# Refining a minibinder against a TfoX-like protein

A tryptophan sits in a surface loop of this target, a TfoX-like protein from Rhodospirillales, where its broad ring offers a binder something to pack against. The sequence shown may be just one domain of the protein.

Target sequence: MSTPLGSLKNIGPATIRQLQEVGIADADALRSLGAVATYRRLKHAFPDQVTLTMAYALEGALLDCHWNRLPPERREYIRSTLRGA

Starting binder, 70 residues: SSYAKLAKLIAEAIAIDLEEGYEEIKKSPESFIKAQSNNVADSYGLSEEDLKKAEEIFKKIVDKFLKKKQ

This is the structural model for those sequences.
């Protein structure tokens, strides 16, 4: 019993296709890998189509929060984690 | 208005990328505008009509930003 990606906030049909291409088929897989690691896969596979907003969108999907409404602490966590890779 | 709500959403999306991705945006502003427009449309389920409006708004904001950051 897996939660479909399309049931998550921020995740539309185009993003679903991209996630599937990088091995993320459902919400459980997204949660297991985490937003930042998933963003890195997407950016590597689709560098011209993926912006930093996607990292926020993935984190928001896991938190049930729209990407433009993430708490400032979460936004800073994402940015600092990406810088410290 | 619906246009104002769309403009605010777009400004928020652009702000996320502008401070961290200035050089990438400067190299390929049209590519960035297209990618961000599609991401916003996908994430909020925007119609094709609203996607076109979003692209126009993104172009204006990116153009303004690039002139300012000279």
């Amino acid at each position: 019993m897996s939660t479909p990606l399309g049931s998550l906030k921020n995740i539309g049909p185009a993003t679903i296709r991209q996630l599937q291409e990088v091995g993320i088929a459902d919400a459980d897989a997204l949660r297991s890998l985490g937003a930042v690691a998933t963003y890195r896969r997407l950016k590597h596979a689709f560098p011209d189509q993926v912006t930093l907003t996607m990292a926020y969108a993935l984190e928001g999907a896991l938190l049930d929060c729209h990407w433009n409404r993430l708490p400032p602490e979460r936004r800073e966590y994402i940015r600092s984690t990406l810088r410290g890779a | 208005s619906s246009y104002a709500k769309l403009a605010k959403l777009i400004a928020e999306a652009i702000a996320i990328d502008l401070e961290e991705g200035y050089e990438e945006i400067k190299k390929s502003p049209e590519s960035f505008i297209k990618a961000q427009s599609n991401n916003v449309a996908d994430s909020y389920g925007l119609s094709e009509e609203d996607l076109k409006k979003a692209e126009e708004i993104f172009k204006k904001i990116v153009d303004k930003f690039l002139k300012k950051k000279q």

All structures and binding effects described here were computed, and none was measured in a laboratory.

At the outset, the binder's first and third helices met that tryptophan, W67, while its second helix reached the target's L52 and nearby basic residues. Each step made several replacements in the baseline, the best design so far, and they were carried forward only if predicted binding improved. Replacement positions always refer to the binder.

## Step 1: Positions 21 and 39

Replacing G to M at position 21 and N to L at position 39 gave a large predicted gain. The glycine had made no lasting contact, whereas methionine packed against the target's L52 and T53. The asparagine had only grazed the target, whereas leucine settled against its T53, M54 and W67. Both probably helped by covering nonpolar surface, and both entered the baseline.

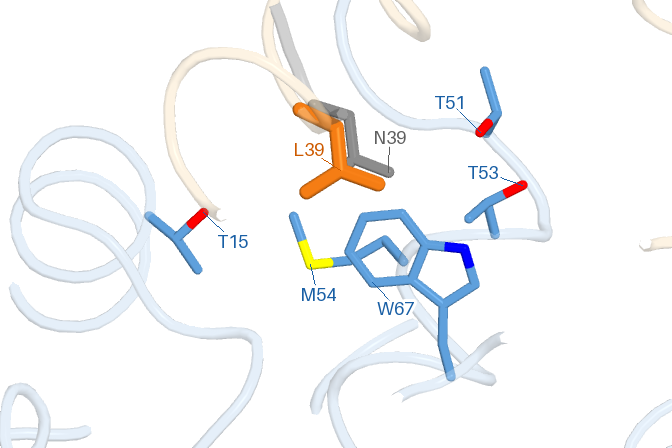
N to L at position 39 near target T53, M54 and W67, with the old side chain gray, the new one orange and target residues blue. Each close-up shows one of several predicted models, with close polar atoms joined by dashes; only those that persist from model to model count as bonds in the text.

## Step 2: Positions 12, 35 and 42

With E to H at position 12, A to R at 35 and D to G at 42, the design was a far poorer predicted binder. No reliable bound arrangement emerged. The binder's D42 had hydrogen-bonded to the target's G12, A14 and T15 backbone and to the T15 side chain. A carboxylate suits such a helix start, where backbone NH groups lack partners, so its removal was a plausible cause.

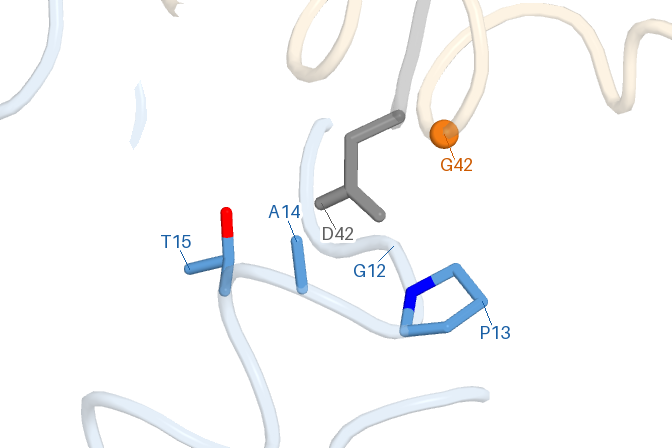
D to G at position 42, beside target G12, P13, A14 and T15.

## Step 3: Positions 12 and 40

E to K at position 12 and V to F at 40 left predicted binding essentially unchanged. Lysine only brushed the target's N68, losing a backbone hydrogen bond, and phenylalanine made less contact with target W67 than valine had. Neither original contact seemed essential, but the baseline stayed as it was.

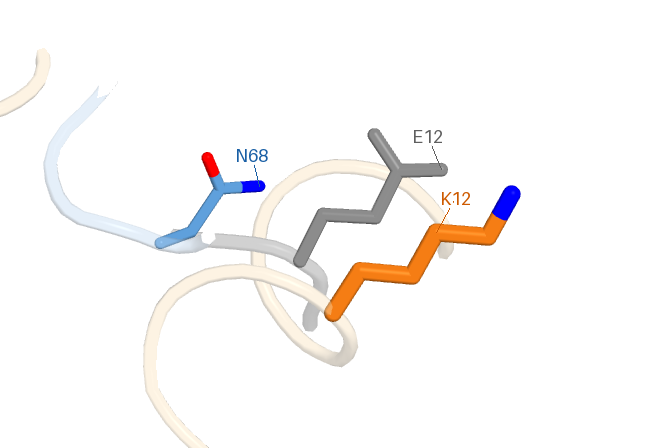
E to K at position 12, near target N68.

## Step 4: Positions 16, 42 and 44

The modelled interaction got much weaker after I to K at position 16, D to I at 42 and Y to N at 44. No dependable complex was predicted. In the baseline, I16 had rested against the target's Y56 and R75, and Y44 against its W67. Lysine may have been repelled by that arginine, and isoleucine's side chain could not accept the aspartate's hydrogen bonds.

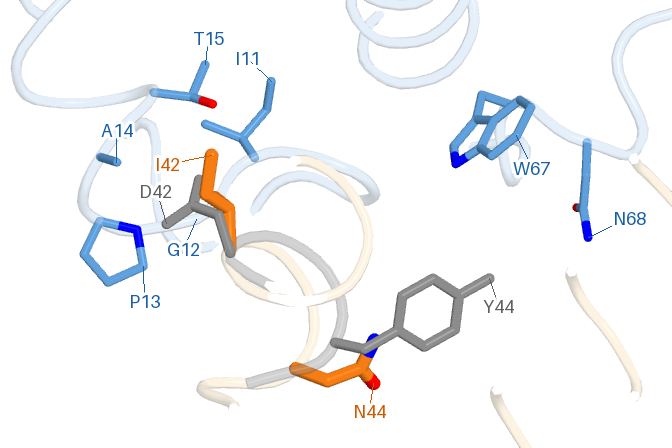
D to I at position 42 and Y to N at 44, with target G12 to T15, W67 and N68.

## Step 5: Positions 24, 35 and 42

E to F at position 24, A to L at 35 and D to Y at 42 brought a large predicted loss. The binder shifted on the target. Phenylalanine gave up a salt bridge to target K43 and a hydrogen bond to the L52 backbone, while leucine kept alanine's contact with target Q49. Tyrosine lay against target G12 and P13 without hydrogen bonds, suggesting that bulk was a poor substitute for polar pairing.

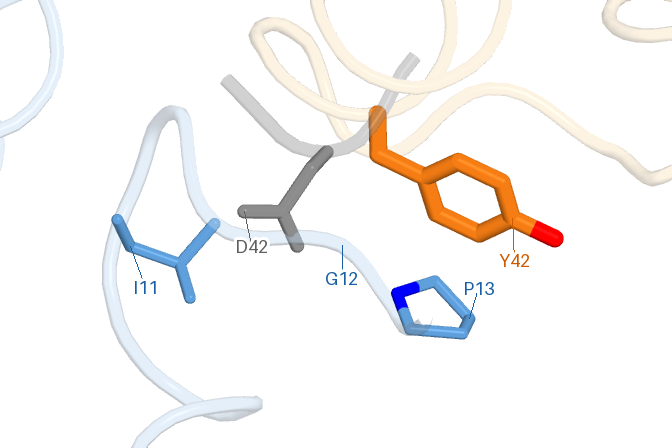
D to Y at position 42 near target I11, G12 and P13, with the old binder laid onto the new pose.

## Step 6: Positions 40 and 42

After V to T at position 40 and D to S at 42, the design was predicted to bind much more weakly. Threonine scarcely reached the target's W67, and serine retained only the hydrogen bond to the target's G12 backbone. Since weakening the tryptophan contact had been tolerated in step 3, the short, uncharged serine was the likelier cause.

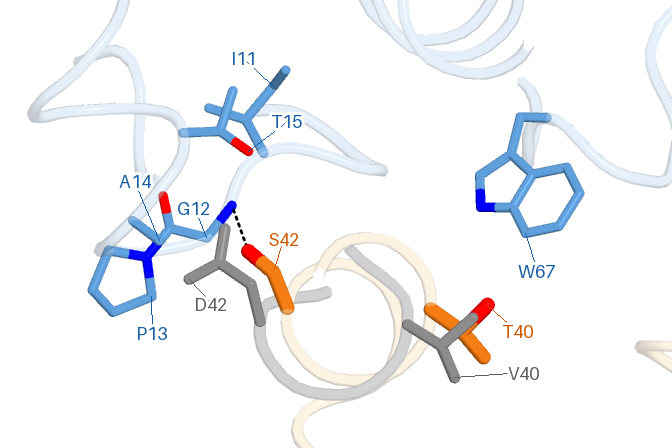
D to S at position 42 and V to T at 40, with target G12 to T15 and W67.

## Step 7: Positions 13, 35 and 42

Predicted binding was greatly reduced by A to H at position 13, A to G at 35 and D to E at 42. Histidine bonded to target N68 in place of alanine's backbone bond to W67, and glycine lost most contact with target Q49. Glutamate still bonded to target A14 and T15, but no longer to G12. Its extra length may have fitted poorly, or glycine may have loosened the binder's helix.

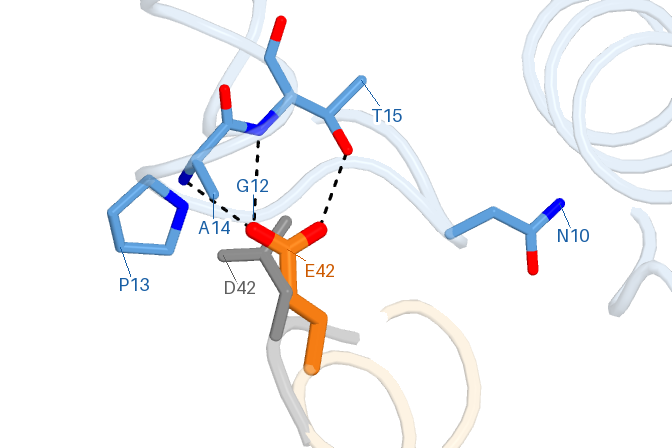
D to E at position 42, beside target N10 and G12 to T15.

## Step 8: Positions 12, 16 and 32

A large predicted loss followed E to L at position 12, I to T at 16 and F to D at 32. Leucine and threonine made no lasting contact, giving up the links to target N68, Y56 and R75. Aspartate hardly reached target T51, which phenylalanine had covered. The binder's L39 also left the target's W67, so the damage appeared widespread.

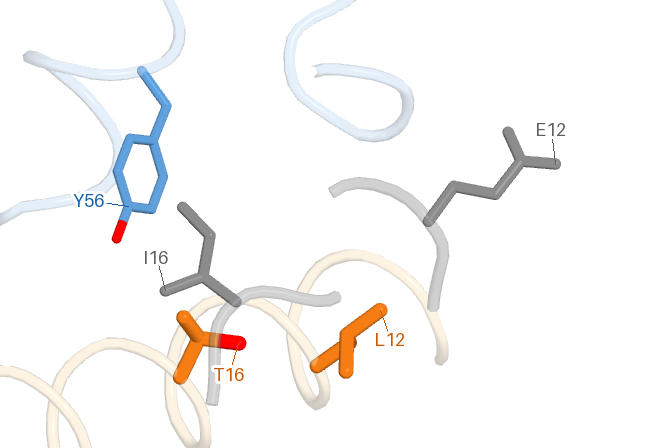
I to T at position 16 and E to L at 12, with target Y56 and the old binder laid onto the new pose.

## Step 9: Positions 12, 21 and 40

Combining E to H at position 12, M to N at 21 and V to W at 40 produced a far poorer predicted binder. The complex could not be modelled with confidence. Asparagine was a short, polar substitute for the methionine on target L52 and T53, and tryptophan may have crowded target W67, but both explanations remained guesses.

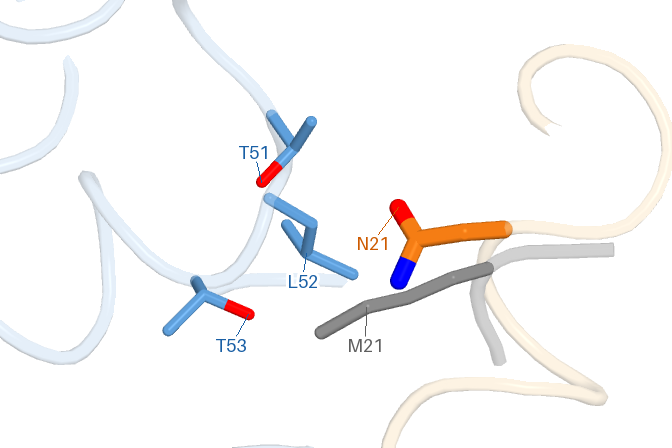
M to N at position 21, near target T51, L52 and T53.

## Step 10: Positions 35, 36 and 40

A to K at position 35, Q to N at 36 and V to T at 40 made the modelled interaction much weaker. Lysine reached more of the target's loop but came near its K43, where like charges probably repelled. Asparagine kept glutamine's hydrogen bonds to target T51 and T53 but lost the packing, and threonine again drew away from target W67.

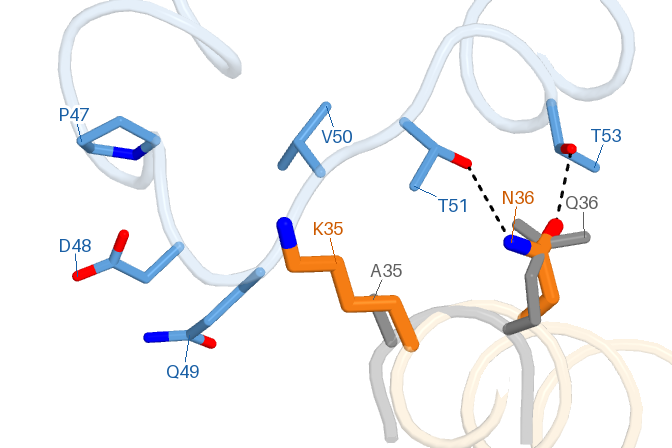
A to K at position 35 and Q to N at 36, with target P47 to T51 and T53.

## Step 11: Positions 12, 21 and 24

With E to F at position 12, M to F at 21 and E to P at 24, predicted binding fell sharply. The phenylalanines found partners, target N68 and target T51 to T53 respectively. Proline, however, lost all of glutamate's contacts, including the salt bridge to target K43. Lacking a backbone NH, it may also have distorted the binder's second helix.

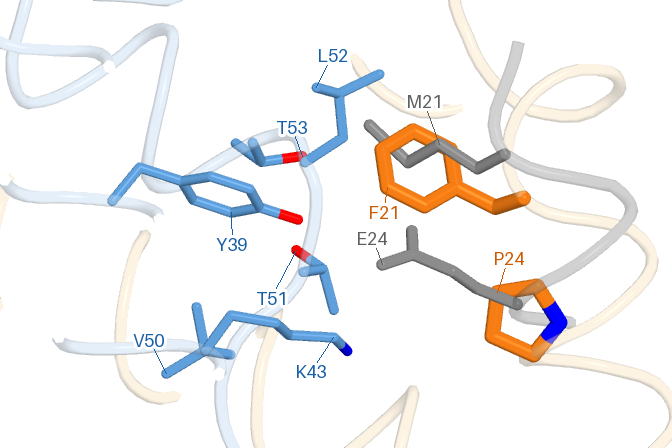
M to F at position 21 and E to P at 24, with target K43 and V50 to T53.

## Step 12: Positions 17, 31 and 36

D to I at position 17, S to K at 31 and Q to D at 36 yielded a better predicted binder. The old aspartate had no stable partner in the baseline, whereas isoleucine packed against target T53, Y56 and W67. Lysine formed a salt bridge with target D48, which serine had only skimmed, and the new aspartate preserved the hydrogen bonds to target T51 and T53. The added packing and charge pairing apparently outweighed contacts lost by the binder's E24 and F32. This became the baseline.

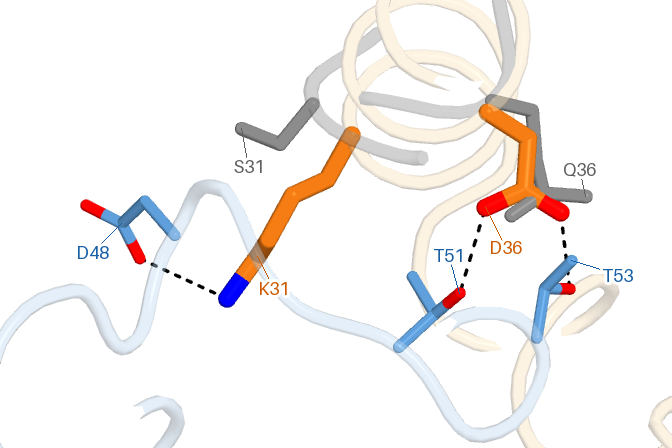
Q to D at position 36 and S to K at 31, with target D48, T51 and T53.

## Step 13: Positions 13, 17 and 24

Predicted binding was reduced after A to F at position 13, I to V at 17 and E to S at 24. Phenylalanine added contact with target T53, but the smaller valine lost target T53 and W67, keeping only Y56. Position 24 had no regular partner before or after, so the reduced reach at 17 offered one explanation.

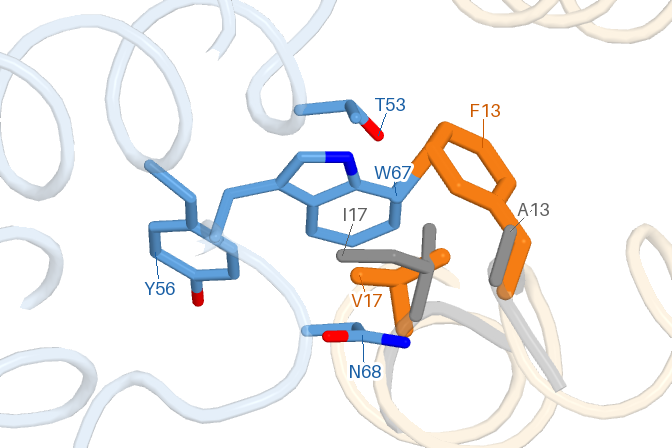
A to F at position 13 and I to V at 17, with target T53, Y56, W67 and N68.

## Step 14: Positions 16, 24 and 36

The design with I to Y at position 16, E to V at 24 and D to S at 36 was predicted to bind far more weakly. Tyrosine only grazed target N68 and R75, where isoleucine had packed, and position 24 stayed out of contact. Serine lost the hydrogen bonds to target T51 and T53, probably removing an important anchor.

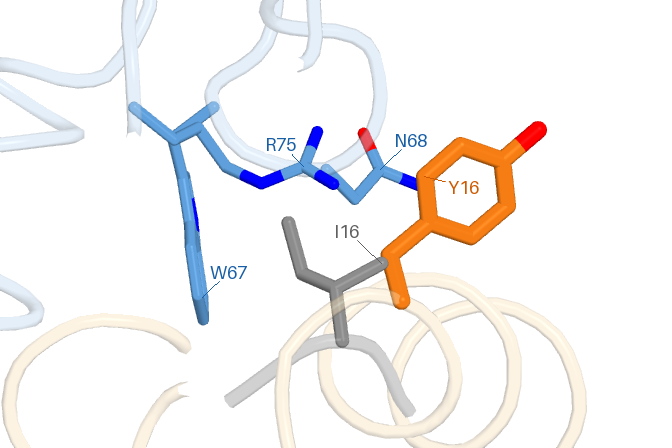
I to Y at position 16, near target W67, N68 and R75.

## Step 15: Positions 16 and 27

I to P at position 16 and K to G at 27 gave a predicted gain. Direct contacts did not explain it: proline touched target N68 and R75 less than isoleucine had, and position 27 had no partner either way. A subtle backbone adjustment may have helped, since the binder's I17 reached target R75 and its E24 regained target T51 and L52. Both replacements joined the baseline.

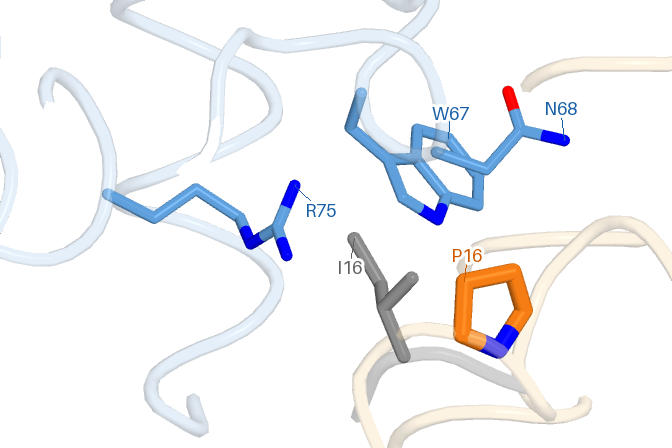
I to P at position 16, near target W67, N68 and R75.

## Step 16: Positions 21, 43 and 60

The modelled interaction weakened greatly with M to Q at position 21, S to A at 43 and K to E at 60. Glutamine stayed on target L52 but exchanged packing on T53 for a hydrogen bond. Alanine lost serine's bond to the target's N10 backbone and most of its contact with N10 and W67. Position 60 made no contact, making the other two likelier causes.

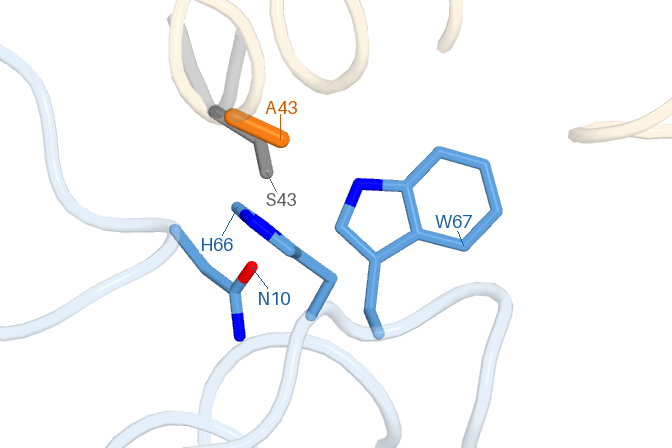
S to A at position 43 near target N10, H66 and W67, with the old binder laid onto the new pose.

## Step 17: Positions 31 and 42

K to L at position 31 and D to R at 42 caused a large predicted loss. Leucine touched more of the target's loop but sacrificed the salt bridge to its D48. Arginine lay on target G12 and P13 with none of aspartate's hydrogen bonds, and its positive charge probably suited that helix start poorly.

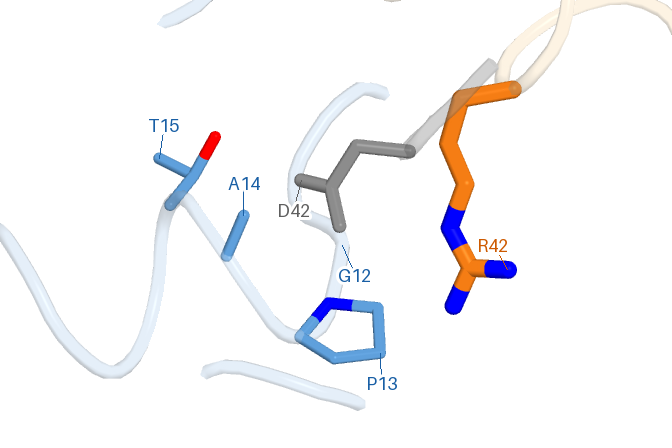
D to R at position 42, beside target G12 to T15.

## Step 18: Positions 35, 36 and 39

A to S at position 35, D to M at 36 and L to Q at 39 left a much poorer predicted binder. Serine gained a hydrogen bond to the target's D48 backbone, and glutamine bonded to target T53, but methionine lost the bonds to target T51 and T53. Swapping the polar and nonpolar roles of positions 36 and 39 apparently mismatched this surface.

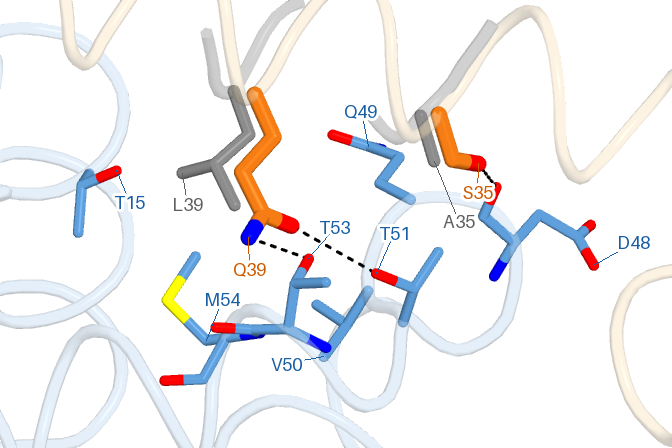
L to Q at position 39 and A to S at 35, with target D48, Q49, T53 and M54.

## Step 19: Positions 10, 13 and 20

With I to V at position 10, A to S at 13 and E to D at 20, the design was predicted to bind more tightly. Position 10 remained out of contact. Serine kept the backbone bond to target W67 and added packing there. Aspartate retained glutamate's hydrogen bond to target Y56 and salt bridges to R75 and R79. Its shorter side chain may have allowed a closer fit, as it and the binder's M21 now both packed against that tyrosine. All three were kept.

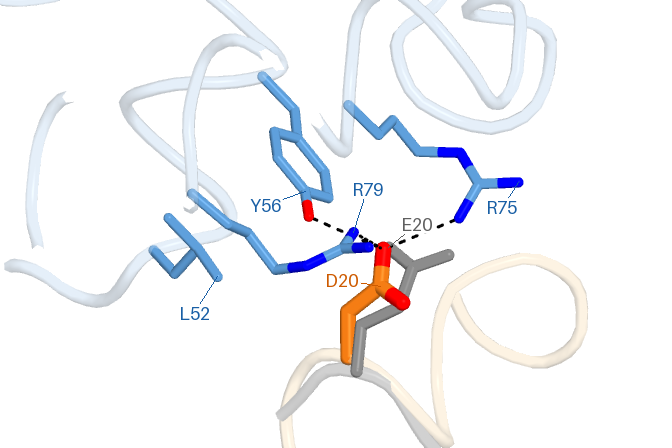
E to D at position 20, with target L52, Y56, R75 and R79.

## The resulting design

Step 19 gave the best design, a far better predicted binder than the start, with a confidently modelled interface. It carried the replacements from steps 1, 12, 15 and 19.

Final sequence: SSYAKLAKLVAESIAPILEDMYEEIKGSPEKFIKADSNLVADSYGLSEEDLKKAEEIFKKIVDKFLKKKQ

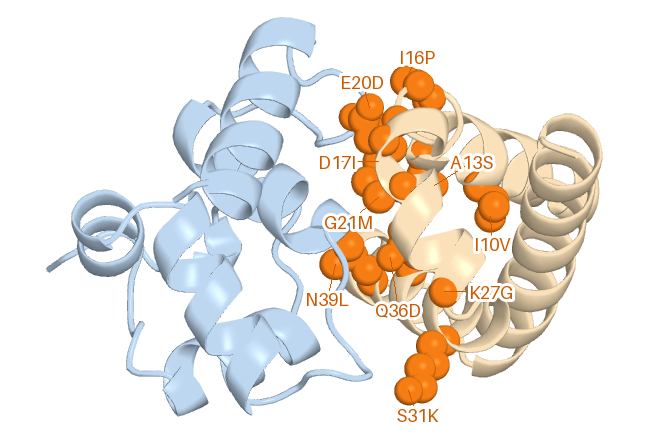
The final complex, with the target pale blue, the binder pale orange and side chains that differ from the start as orange spheres.

## What this target wants

No replacement was tested alone, so these preferences are inferences. The predictions favored a nonpolar core: binder M21 against target L52, T53 and Y56, L39 against target T53, M54 and W67, and I17 against target Y56 and R75.

Around that core, they favored well-placed polar groups. Binder D42 capped the target's helix at A14 and T15, and every design that changed it suffered a large predicted loss. Position 36 suited a hydrogen-bonding partner for target T51 and T53, such as aspartate or glutamine. Position 20 suited an acid facing target R75 and R79, and position 31 a lysine facing target D48. Serines at 13 and 43 fitted beside target W67, and proline suited the binder's loop at 16.

The predictions argued against polar side chains at 21 and 39, shrinking I17, positive charge at 35 near target K43, proline within the second helix, and trading the hydrogen bonds at 36 or 42 for bulk.